# Design review: a nanobody against an MGMT family protein

The target is an MGMT family protein from a Bryobacteraceae bacterium, and the binder is a nanobody.

Target sequence: MKLEEFRAIVRCIERGQVMTYAQVAAAAGYPTGARQVVWSLKACPPDVPWHRVVGKGLEVRLSGLPGLEQITRLELEGWRVRGRKLVRLEEESQSQLKAPRTTRRKNAAKTW

Starting nanobody sequence: QVQLQESGGGLVQPGGSLRLSCAASGRISGPYMDSWFRQAPGKEREFVAVANFGGGKAFYADSVQGRFTVSRDDAKNTVYLQMNSLKPEDTAVYYCAIIEITRYAQLTLYWGQGTQVTVSA

This is the structural model for those sequences.
């Protein structure tokens, strides 16, 4: 199994997007390889946006300082983390019992 | 539920070109990623290409870099793999997959059935 293929998938995740470990594995053609995706991201080059890969249910699975770093990076990219779970600010506003400040998400243009 | 169907495979001489299509039968909401992989008889599945159509990034296996290109036609709900300068070692069944990349709590992966590409003199 080639761990660099998982890293290639992860490099394609844009700012403001996330994938789950299982989704990355499946996208690389190894649908049972979620554990191997975890391994591929532990010592990956610094240009691989490992912080954009989360657990099922959009949960931050990393603990300690790496978990804090992941949460921090995701929040800078337009996510809100409530407990350990990611929520988009726009979705929070739509279902909101409170009215937090809404930050417009910068839309990525589709390219061809 | 979306189903994918690959097409456009066939027999081609070395140096030739083919364009594979990956047509989706349903709607795909939001940004998504397309990946291609291939499997030759008796060999392991091999990664070919991945593209994120929300942000314009693409990555290719070293063996196809510079010869293969992924593209999309949103109106037709179809993704393409353009394969140029084909070599006998490109002979395989080619598969596509589509993953929605920003949906909550659901793994939304769609897989094709494969299309045969044969490159021989």
């Amino acid at each position: 199994m080639k761990l660099e293929e998982f890293r290639a998938i992860v490099r394609c995740i844009e700012r403001g997007q996330v994938m789950t470990y299982a989704q990355v594995a499946a996208a690389a053609g190894y649908p049972t390889g979620a554990r191997q995706v975890v391994w591929s991201l532990k010592a990956c080059p610094p240009d691989v946006p490992w912080h954009r890969v989360v657990g099922k249910g959009l949960e931050v699975r990393l603990s300690g300082l790496p978990g804090l770093e992941q949460i921090t990076r995701l929040e800078l990219e337009g996510w809100r983390v409530r407990g350990r779970k990611l929520v988009r600010l726009e979705e929070e506003s739509q279902s909101q019992l409170k009215a937090p400040r809404t930050t417009r998400r910068k839309n990525a243009a589709k390219t061809w | 539920q979306v189903q994918l169907q690959e097409s456009g495979g066939g027999l081609v001489q070395p140096g030739g070109s083919l364009r594979l299509s990956c047509a989706a039968s349903g709607r795909i909401s939001g940004p998504y990623m397309d990946s291609w992989f291939r499997q030759a008889p008796g060999k392991e599945r091999e990664f070919v290409a991945v593209a994120n159509f929300g942000g314009g990034k693409a990555f290719y296996a070293d063996s196809v870099q510079g010869r293969f290109t992924v593209s999309r036609d949103d109106a037709k709900n179809t993704v393409y793999l353009q394969m140029n300068s084909l070599k006998p070692e490109d002979t395989a069944v080619y598969y596509c997959a589509i993953i929605e990349i920003t949906r909550y709590a659901q793994l939304t992966l769609y897989w094709g059935q494969g299309t045969q590409v044969t490159v021989s003199a």

Residues are numbered sequentially along each chain as shown, not by an antibody scheme. The structures are predicted, and each effect on binding is likewise a computed judgment, based on how well a structure prediction model rates the interface; nothing here is measured.

## Round 1: V50A

The substitution V50A, in CDR2, is predicted to be strongly harmful. In the starting design, which is the first template, V50 rests against target I9 and C12. With alanine there, the model no longer settles on a trustworthy placement of the nanobody, so there are no new contacts to compare. A likely reason is size: alanine keeps the greasy character of valine but fills less of the space beside I9 and C12. The template stays as it was.

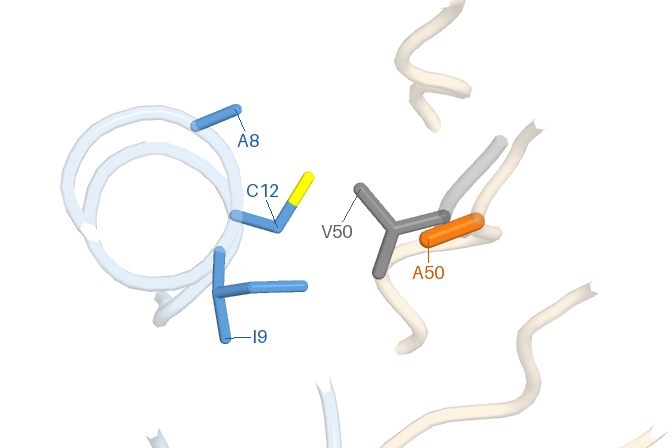
Binder substitution V50A, with the variant laid onto the earlier design's pose: old side chain gray, new one orange, and target A8, I9 and C12 blue. The close-ups each come from a single predicted structure, whose polar contacts are dashed; the text goes by what most predictions agree on, which may be fewer bonds.

## Round 2: N52F/G55D/T102N/T108I

N52F/G55D in CDR2, combined with T102N/T108I in CDR3, is predicted to be strongly harmful. In the template, the N52 side chain hydrogen-bonds to the backbone of target C12 and also lies against that residue. G55 only grazes target E14, T102 only grazes target V18, and T108 has no lasting contact. The variant gets no reliable placement, so the harm cannot be assigned to one substitution. Two changes look risky on chemical grounds: phenylalanine cannot replace the side-chain hydrogen bond of N52, and G55D brings a negative charge near the acidic E14. The template is unchanged.

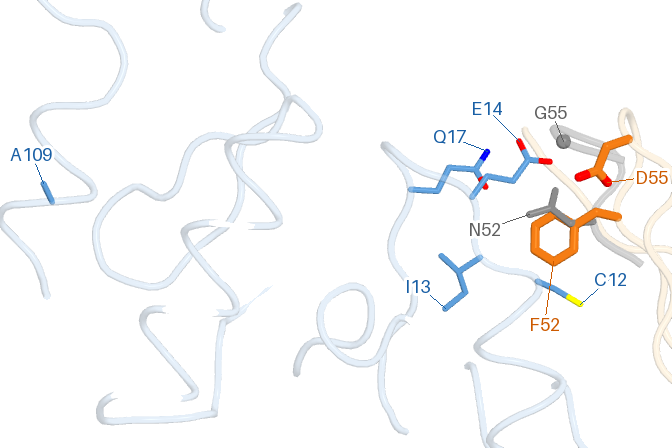
Binder substitutions N52F and G55D, shown with target C12, I13, E14, Q17 and A109.

## Round 3: L109I

L109I, near the end of CDR3, is predicted to be helpful. The leucine touches target A26 only lightly, while the isoleucine sits firmly against it. The two side chains are equally large and equally greasy, so the gain probably comes from shape: isoleucine branches closer to the backbone, which may suit the small alanine surface better. L109I is carried forward, and the new template has I109.

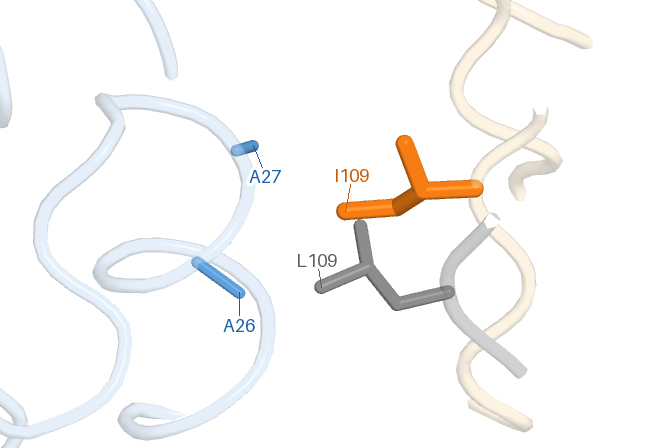
Binder substitution L109I, shown with target A26 and A27.

## Round 4: I109V

At the same position, I109V is predicted to be harmful. Valine is also branched near the backbone but is one carbon shorter, and it loses the steady contact with target A26. Elsewhere, N52 gains contact with target E14, while the backbone hydrogen bond from binder E100 to target Q23 disappears. The simplest inference is that valine is too short to reach the alanine surface that isoleucine covers. The template keeps I109.

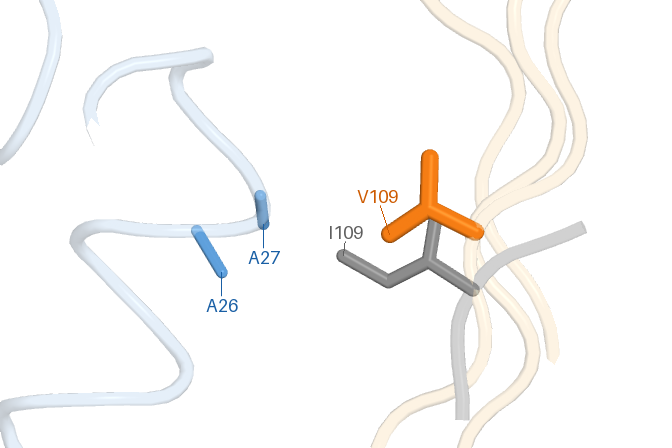
Binder substitution I109V, shown with target A26 and A27.

## Round 5: L107M

L107M, also in CDR3, is predicted to be strongly helpful. In the template, L107 lies against target Q23 and A26; M107 keeps Q23 but gives up A26. The nanobody also shifts on the target. N52 now hydrogen-bonds to target E14 and rests against it, and the backbone of A105 hydrogen-bonds to Q23. In exchange, K57 loses its salt bridge with E14, and the backbone hydrogen bond from E100 to Q23 is gone.

These gains and losses do not add up to an obvious reason for so large an effect. Methionine is unbranched and flexible, which may help the loop settle into the new arrangement, but that is only an inference. L107M is carried forward, so the template now has M107 and I109.

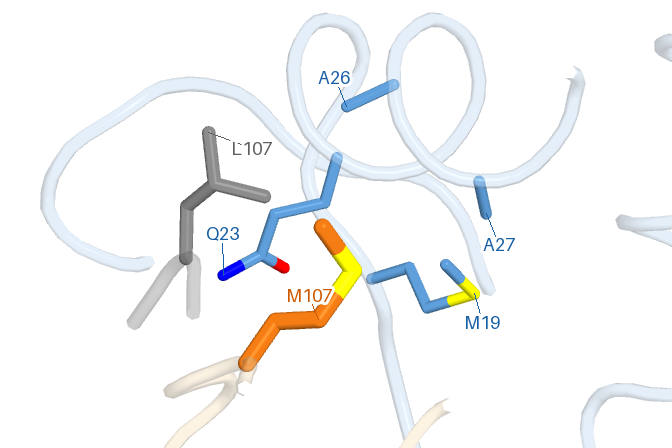
Binder substitution L107M, shown with target M19, Q23, A26 and A27.

## Round 6: V50I

V50I returns to the CDR2 position of the first round and is predicted to be strongly harmful. In the current template, V50 touches target A8, I9 and C12, and I50 touches the same three residues. The nanobody shifts, however, and F47 gains contact with I9. The contact list alone does not explain the size of the loss. Isoleucine is one carbon larger than valine, so crowding is a reasonable inference, and it fits with alanine failing for the opposite reason. V50 stays in the template.

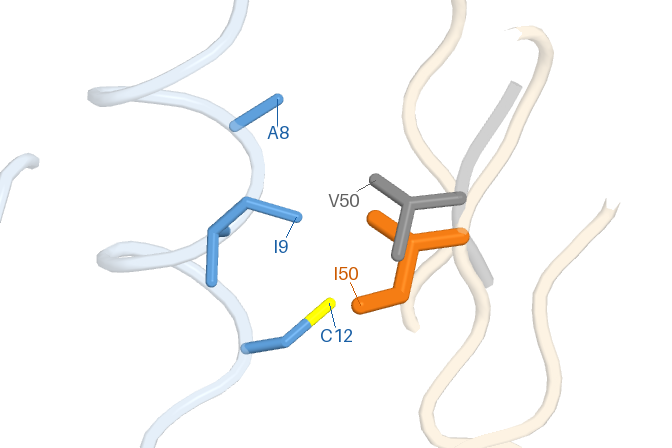
Binder substitution V50I, shown with target A8, I9 and C12.

## Round 7: V50T/A51F/R103Q/Y104Q

V50T/A51F in CDR2, together with R103Q/Y104Q in CDR3, is predicted to be strongly harmful. T50 keeps target C12 but loses A8 and I9, and F51 has no lasting contact where A51 had grazed C12. In CDR3, Q103 moves from a light touch on target W79 to firmer contact with R88, while Q104 gives up the R88 contact that Y104 makes.

The pose shifts as well: M33 trades target I13 for M19, N52 loses its packing against E14, and the K57 side chain loses its hydrogen bond to the backbone of R11. Threonine is about the size of valine but more polar, which may suit the greasy patch around I9 poorly. With four changes made together, that remains a suspicion. The template is unchanged.

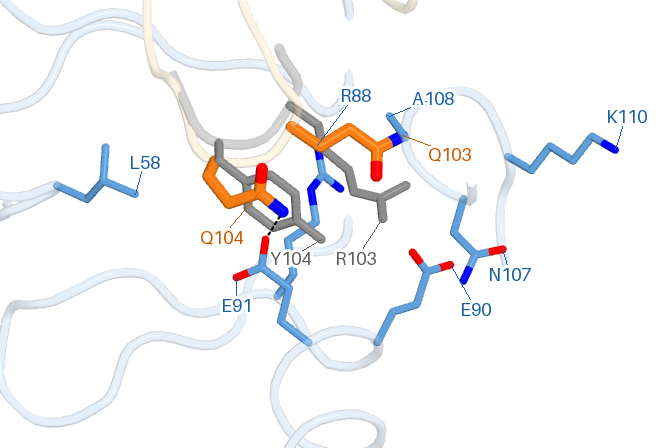
Binder substitutions R103Q and Y104Q, shown with target L58, R88, E90, E91, N107, A108 and K110.

## Round 8: G54F

G54F, in CDR2, is predicted to be harmless, with no real gain or loss. G54 only grazes target E14, whereas F54 lies against target P100 in a shifted pose. The shift also restores the salt bridge between K57 and E14 and brings Y104 against target L58 and W79. Phenylalanine offers a large greasy surface to proline, yet the added contacts bring no predicted improvement, and the contacts do not show why. G54F is not carried forward.

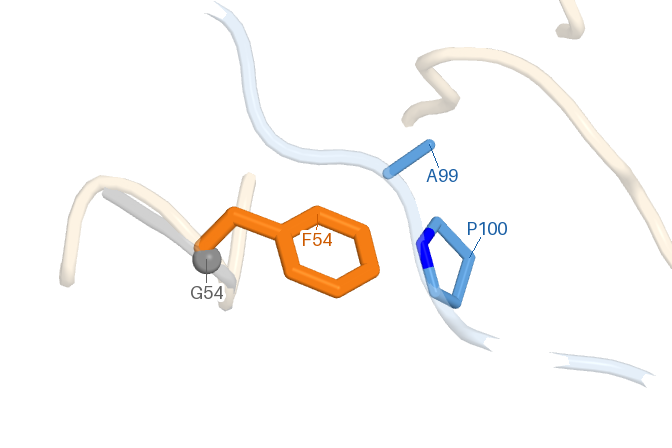
Binder substitution G54F, with the old binder laid onto the new pose, shown with target A99 and P100.

## Round 9: I101T

I101T, in CDR3, is also predicted to be harmless. I101 rests against target M19, and the smaller, more polar T101 only skims it. At the same time, the R103 side chain gains a hydrogen bond to the backbone of target G16 and contact with W79, and Y104 reaches L58. These new contacts may compensate for the weaker hold on M19. The template keeps I101.

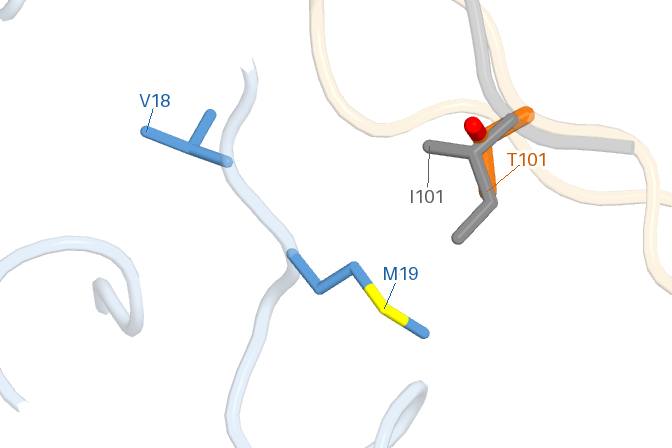
Binder substitution I101T, shown with target V18 and M19.

## Round 10: S29P/F59V/Y104A/I109L

S29P in CDR1, F59V in CDR2 and Y104A/I109L in CDR3 are together predicted to be strongly harmful. Position 29 has no lasting contact before or after. F59 spans target A8, R11 and C12, but V59 loses C12. A104 gives up R88 for a faint touch on L58, and L109 stays only lightly against A26.

The pose also moves, costing the contact of P31 with target Q17, the hydrogen bond of N52 to E14, and that of the K57 side chain to the backbone of R11. The smaller side chains at 59 and 104 cover less of the target, which may contribute, but the round cannot separate the four effects. The template is unchanged.

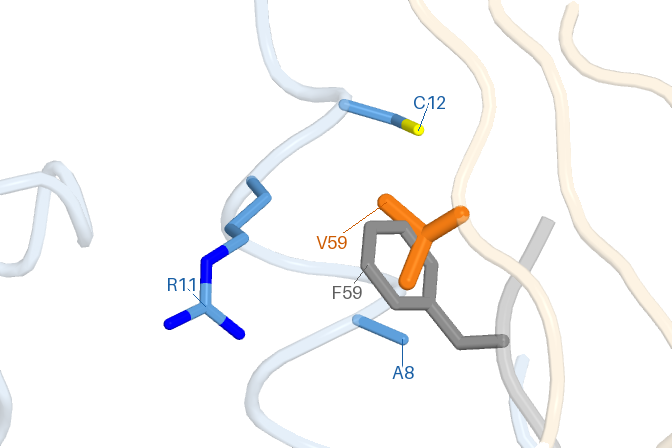
Binder substitution F59V, shown with target A8, R11 and C12.

## Round 11: Q106H

Q106H, in CDR3, is predicted to be harmless. Both Q106 and H106 make only slight contact with target Q23, and the one listed gain is elsewhere, where Y104 reaches L58. A side chain that contributes so little is probably easy to exchange for another polar one. The template keeps Q106.

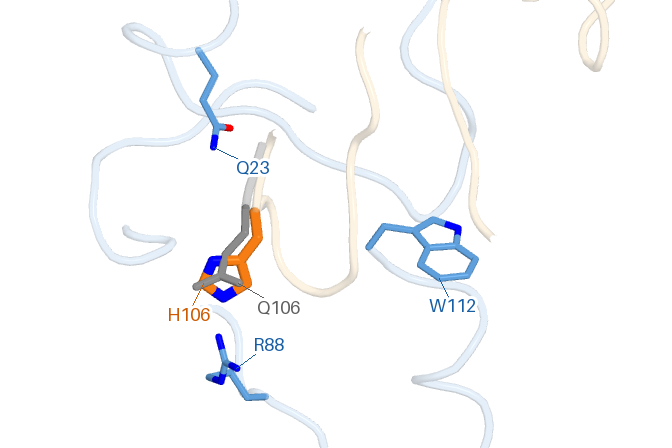
Binder substitution Q106H, shown with target Q23, R88 and W112.

## Round 12: N52I/T102P/Y104W/M107Y

N52I in CDR2, with T102P/Y104W/M107Y in CDR3, is predicted to be strongly harmful. In the template, the N52 side chain hydrogen-bonds to the backbone of target C12 and to E14, Y104 lies against R88, M107 lies against Q23, and T102 merely grazes Q17. The variant has no dependable placement, so its contacts cannot be read. Isoleucine cannot form the side-chain hydrogen bonds of N52, which is one plausible cost among several. The template is unchanged.

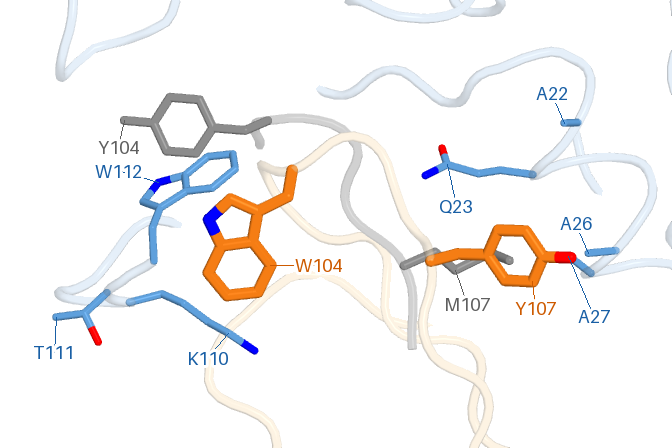
Binder substitutions M107Y and Y104W, with the variant laid onto the earlier design's pose, shown with target A22, Q23, A26, A27, K110, T111 and W112.

## Round 13: P31S/I101L/Y104S/A105S

P31S in CDR1, with I101L/Y104S/A105S in CDR3, is predicted to be helpful. S31 keeps the contact with target Q17, and L101 keeps the one with M19. S104 leaves R88 and only skims L58. S105 keeps its backbone hydrogen bond to Q23, adds a side-chain hydrogen bond to the backbone of V18, and rests against L58.

Nearby, R103 forms a salt bridge with target E90 and a backbone hydrogen bond to R88, although its positive charge also lies close to that of R88. The new polar and charged contacts around 103 and 105 are a reasonable source of the gain, but no single substitution can claim it. All four are carried forward, so the template now has S31, L101, S104, S105, M107 and I109.

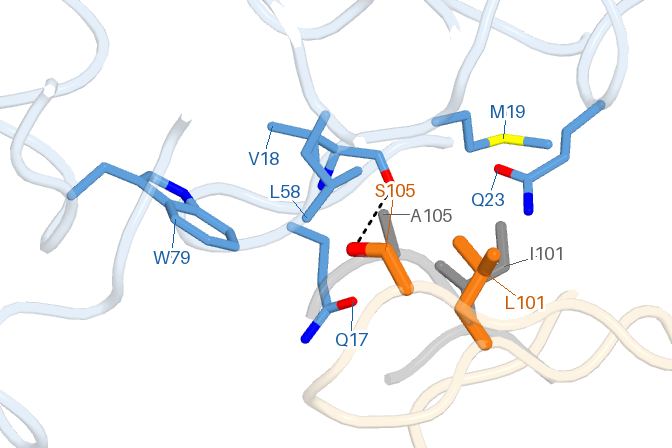
Binder substitutions A105S and I101L, shown with target Q17, V18, M19, Q23, L58 and W79.

## Round 14: G30N/S31V/V50Q/S105R

G30N/S31V in CDR1, V50Q in CDR2 and S105R in CDR3 are together predicted to be strongly harmful. The template has V50 against target A8, I9 and C12, S31 against Q17, and S105 bonded to V18 and Q23; G30 has no lasting contact. No credible placement emerges for the variant. Glutamine puts a longer, polar side chain where valine meets a largely greasy patch, a likely but unproven contributor. The template is unchanged.

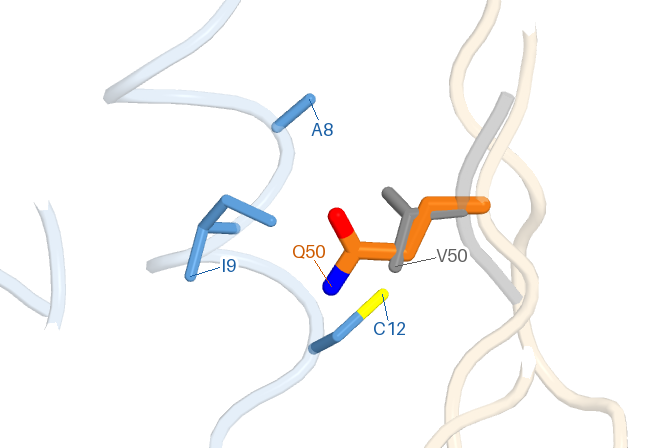
Binder substitution V50Q, with the variant laid onto the earlier design's pose, shown with target A8, I9 and C12.

## Round 15: S29D/N52W/R103Q/S105Y

S29D in CDR1, N52W in CDR2 and R103Q/S105Y in CDR3 are together predicted to be strongly harmful. D29 loses a faint touch on target K110 and W112. W52 still lies against E14 but has neither of the hydrogen bonds N52 makes. Q103 loses the salt bridge with E90 and the contacts with R88 and A109. Y105 covers V18, L58 and W79, hydrogen-bonds to R88, and keeps its backbone bond to Q23.

The pose shifts, and M33 loses I13, L101 loses M19, and the K57 side chain loses its bond to the backbone of R11. Broader contact at 105 evidently does not offset the rest; the lost charge pairing and hydrogen bonds are a plausible cause. The template is unchanged.

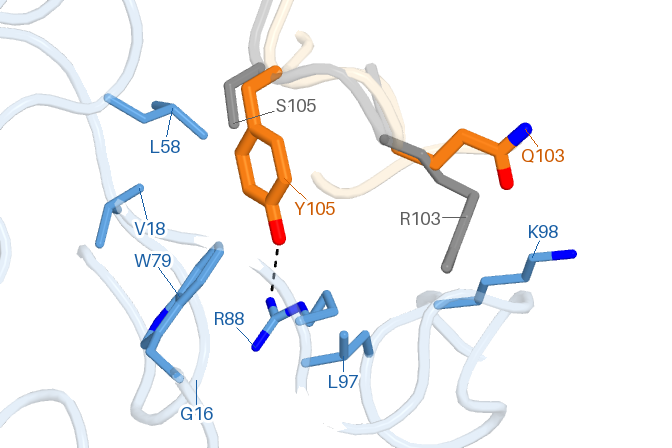
Binder substitutions S105Y and R103Q, with the old binder laid onto the new pose, shown with target G16, V18, L58, W79, R88, L97 and K98.

## Round 16: I28D

I28D, in CDR1, is predicted to be harmless. I28 rests against target W112, and D28 has no lasting contact. In the shifted pose, M107 takes up W112 instead, with a backbone-to-backbone hydrogen bond as well, and I109 sits more firmly against A26. That exchange may explain why losing a greasy contact costs nothing. The template keeps I28.

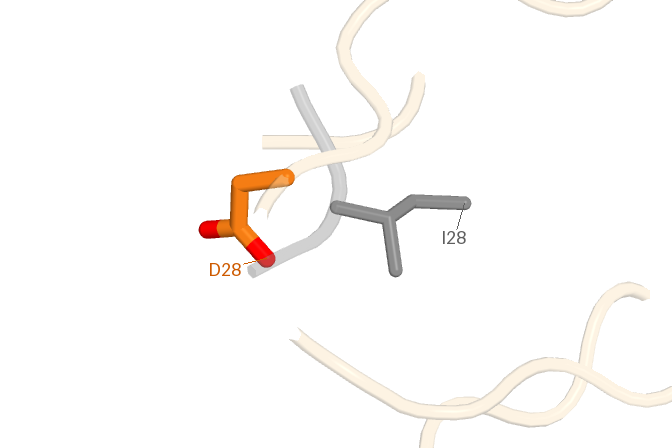
Binder substitution I28D, with the old binder laid onto the new pose; no target residue is close enough to be drawn.

## Round 17: Y32L/N52Y/M107T/I109F

Y32L in CDR1, N52Y in CDR2 and M107T/I109F in CDR3 are together predicted to be strongly harmful. The template has Y32 against target W112, N52 bonded to C12 and E14, M107 against Q23, and I109 lightly touching A26 and A27. The variant has no placement worth interpreting. The bulk of phenylalanine beside small alanines is one possible problem, but the substitutions cannot be separated. The template is unchanged.

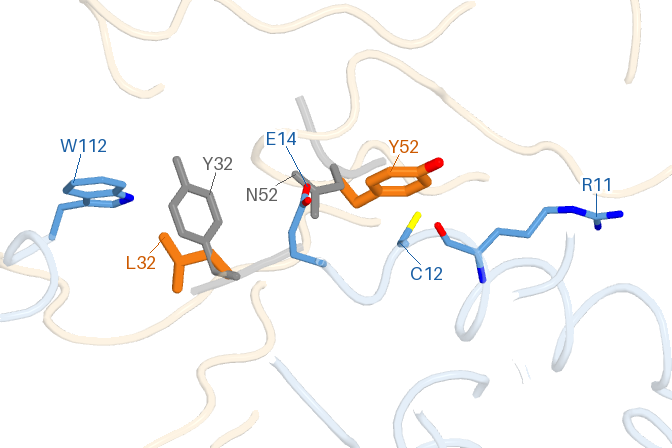
Binder substitutions N52Y and Y32L, with the variant laid onto the earlier design's pose, shown with target R11, C12, E14 and W112.

## Round 18: Y32F

Y32F, in CDR1, is predicted to be harmless. F32 remains aromatic but loses the contact Y32 makes with target W112, while a shift in pose brings K57 against C12. The W112 contact therefore seems to matter little at this position. The template keeps Y32.

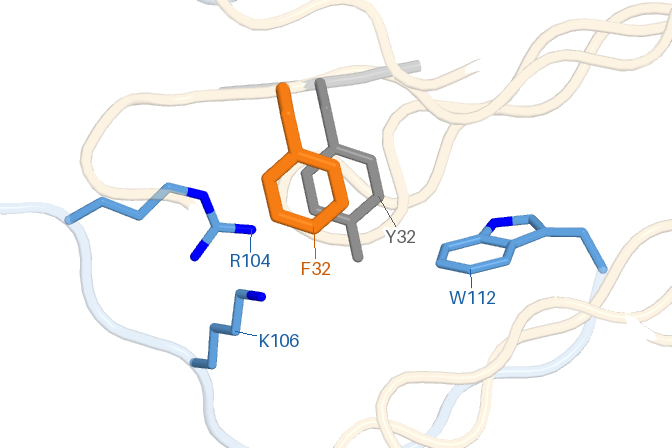
Binder substitution Y32F, shown with target R104, K106 and W112.

## Round 19: S31P/Y32H/I99L/S105A

S31P/Y32H in CDR1, with I99L/S105A in CDR3, is predicted to be harmful. P31 still meets target Q17, and L99 still meets A27. H32 loses W112. A105 keeps V18, L58 and the backbone hydrogen bond to Q23, but loses the side-chain hydrogen bond to the backbone of V18. Alanine has no polar group to make that bond, so its loss is a plausible part of the cost, though not an isolated one. The template is unchanged.

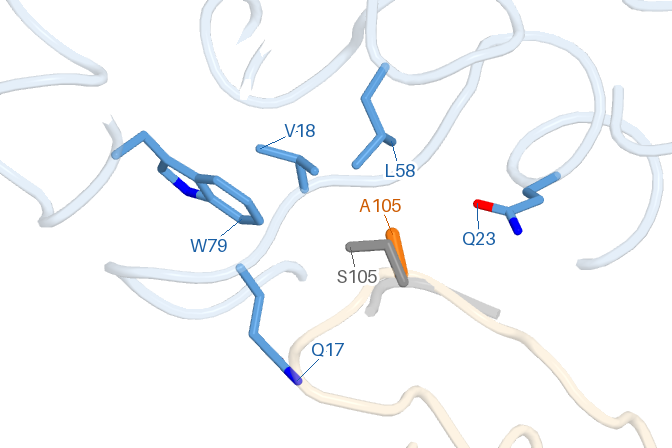
Binder substitution S105A, shown with target Q17, V18, Q23, L58 and W79.

## The best design and what this target wants

The best design is the template from round 13, carrying P31S, I101L, Y104S, A105S, L107M and L109I. It is predicted to be far better than the start, with a confidently modelled interface.

Final nanobody sequence: QVQLQESGGGLVQPGGSLRLSCAASGRISGSYMDSWFRQAPGKEREFVAVANFGGGKAFYADSVQGRFTVSRDDAKNTVYLQMNSLKPEDTAVYYCAIIELTRSSQMTIYWGQGTQVTVSA

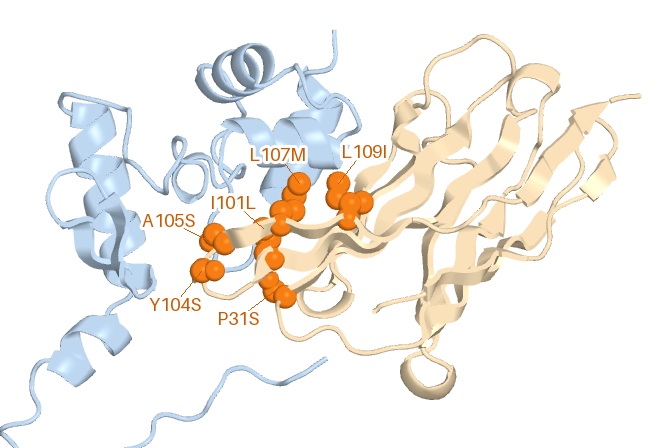
The whole final complex, with the target pale blue, the binder pale orange, and the side chains that differ from the start as orange spheres.

The predictions favor a valine at binder position 50, against target A8, I9 and C12. This is the firmest lesson: alanine and isoleucine each fail alone, and threonine and glutamine fail in combinations. Avoid changing its size or adding polarity.

At position 52, they favor asparagine, whose side chain bonds to the backbone of C12 and to E14. Phenylalanine, isoleucine, tryptophan and tyrosine all appear in strongly harmful rounds, though always with other changes. An added acid near E14 also looks unwise, on equally mixed evidence.

In CDR3, isoleucine at 109 is favored over valine, and over leucine in the original setting, for the small surface at A26. Methionine at 107 is favored over leucine beside Q23. A small polar serine at 105 and an arginine at 103 that can pair with E90 look valuable, but neither is tested alone. Position 101 can meet M19 with a greasy side chain, yet threonine is tolerated there.

A large aromatic at 59 covers A8, R11 and C12, and its only replacement, valine, comes in a harmful group. Contact with W112 from positions 28 and 32 looks dispensable, since I28D and Y32F are both predicted to be harmless. Extra contact is no guarantee either: G54F gains P100 without a predicted benefit. The predictions therefore favor protecting the fit at 50 and the polar contacts at 52, and testing the CDR3 changes one at a time.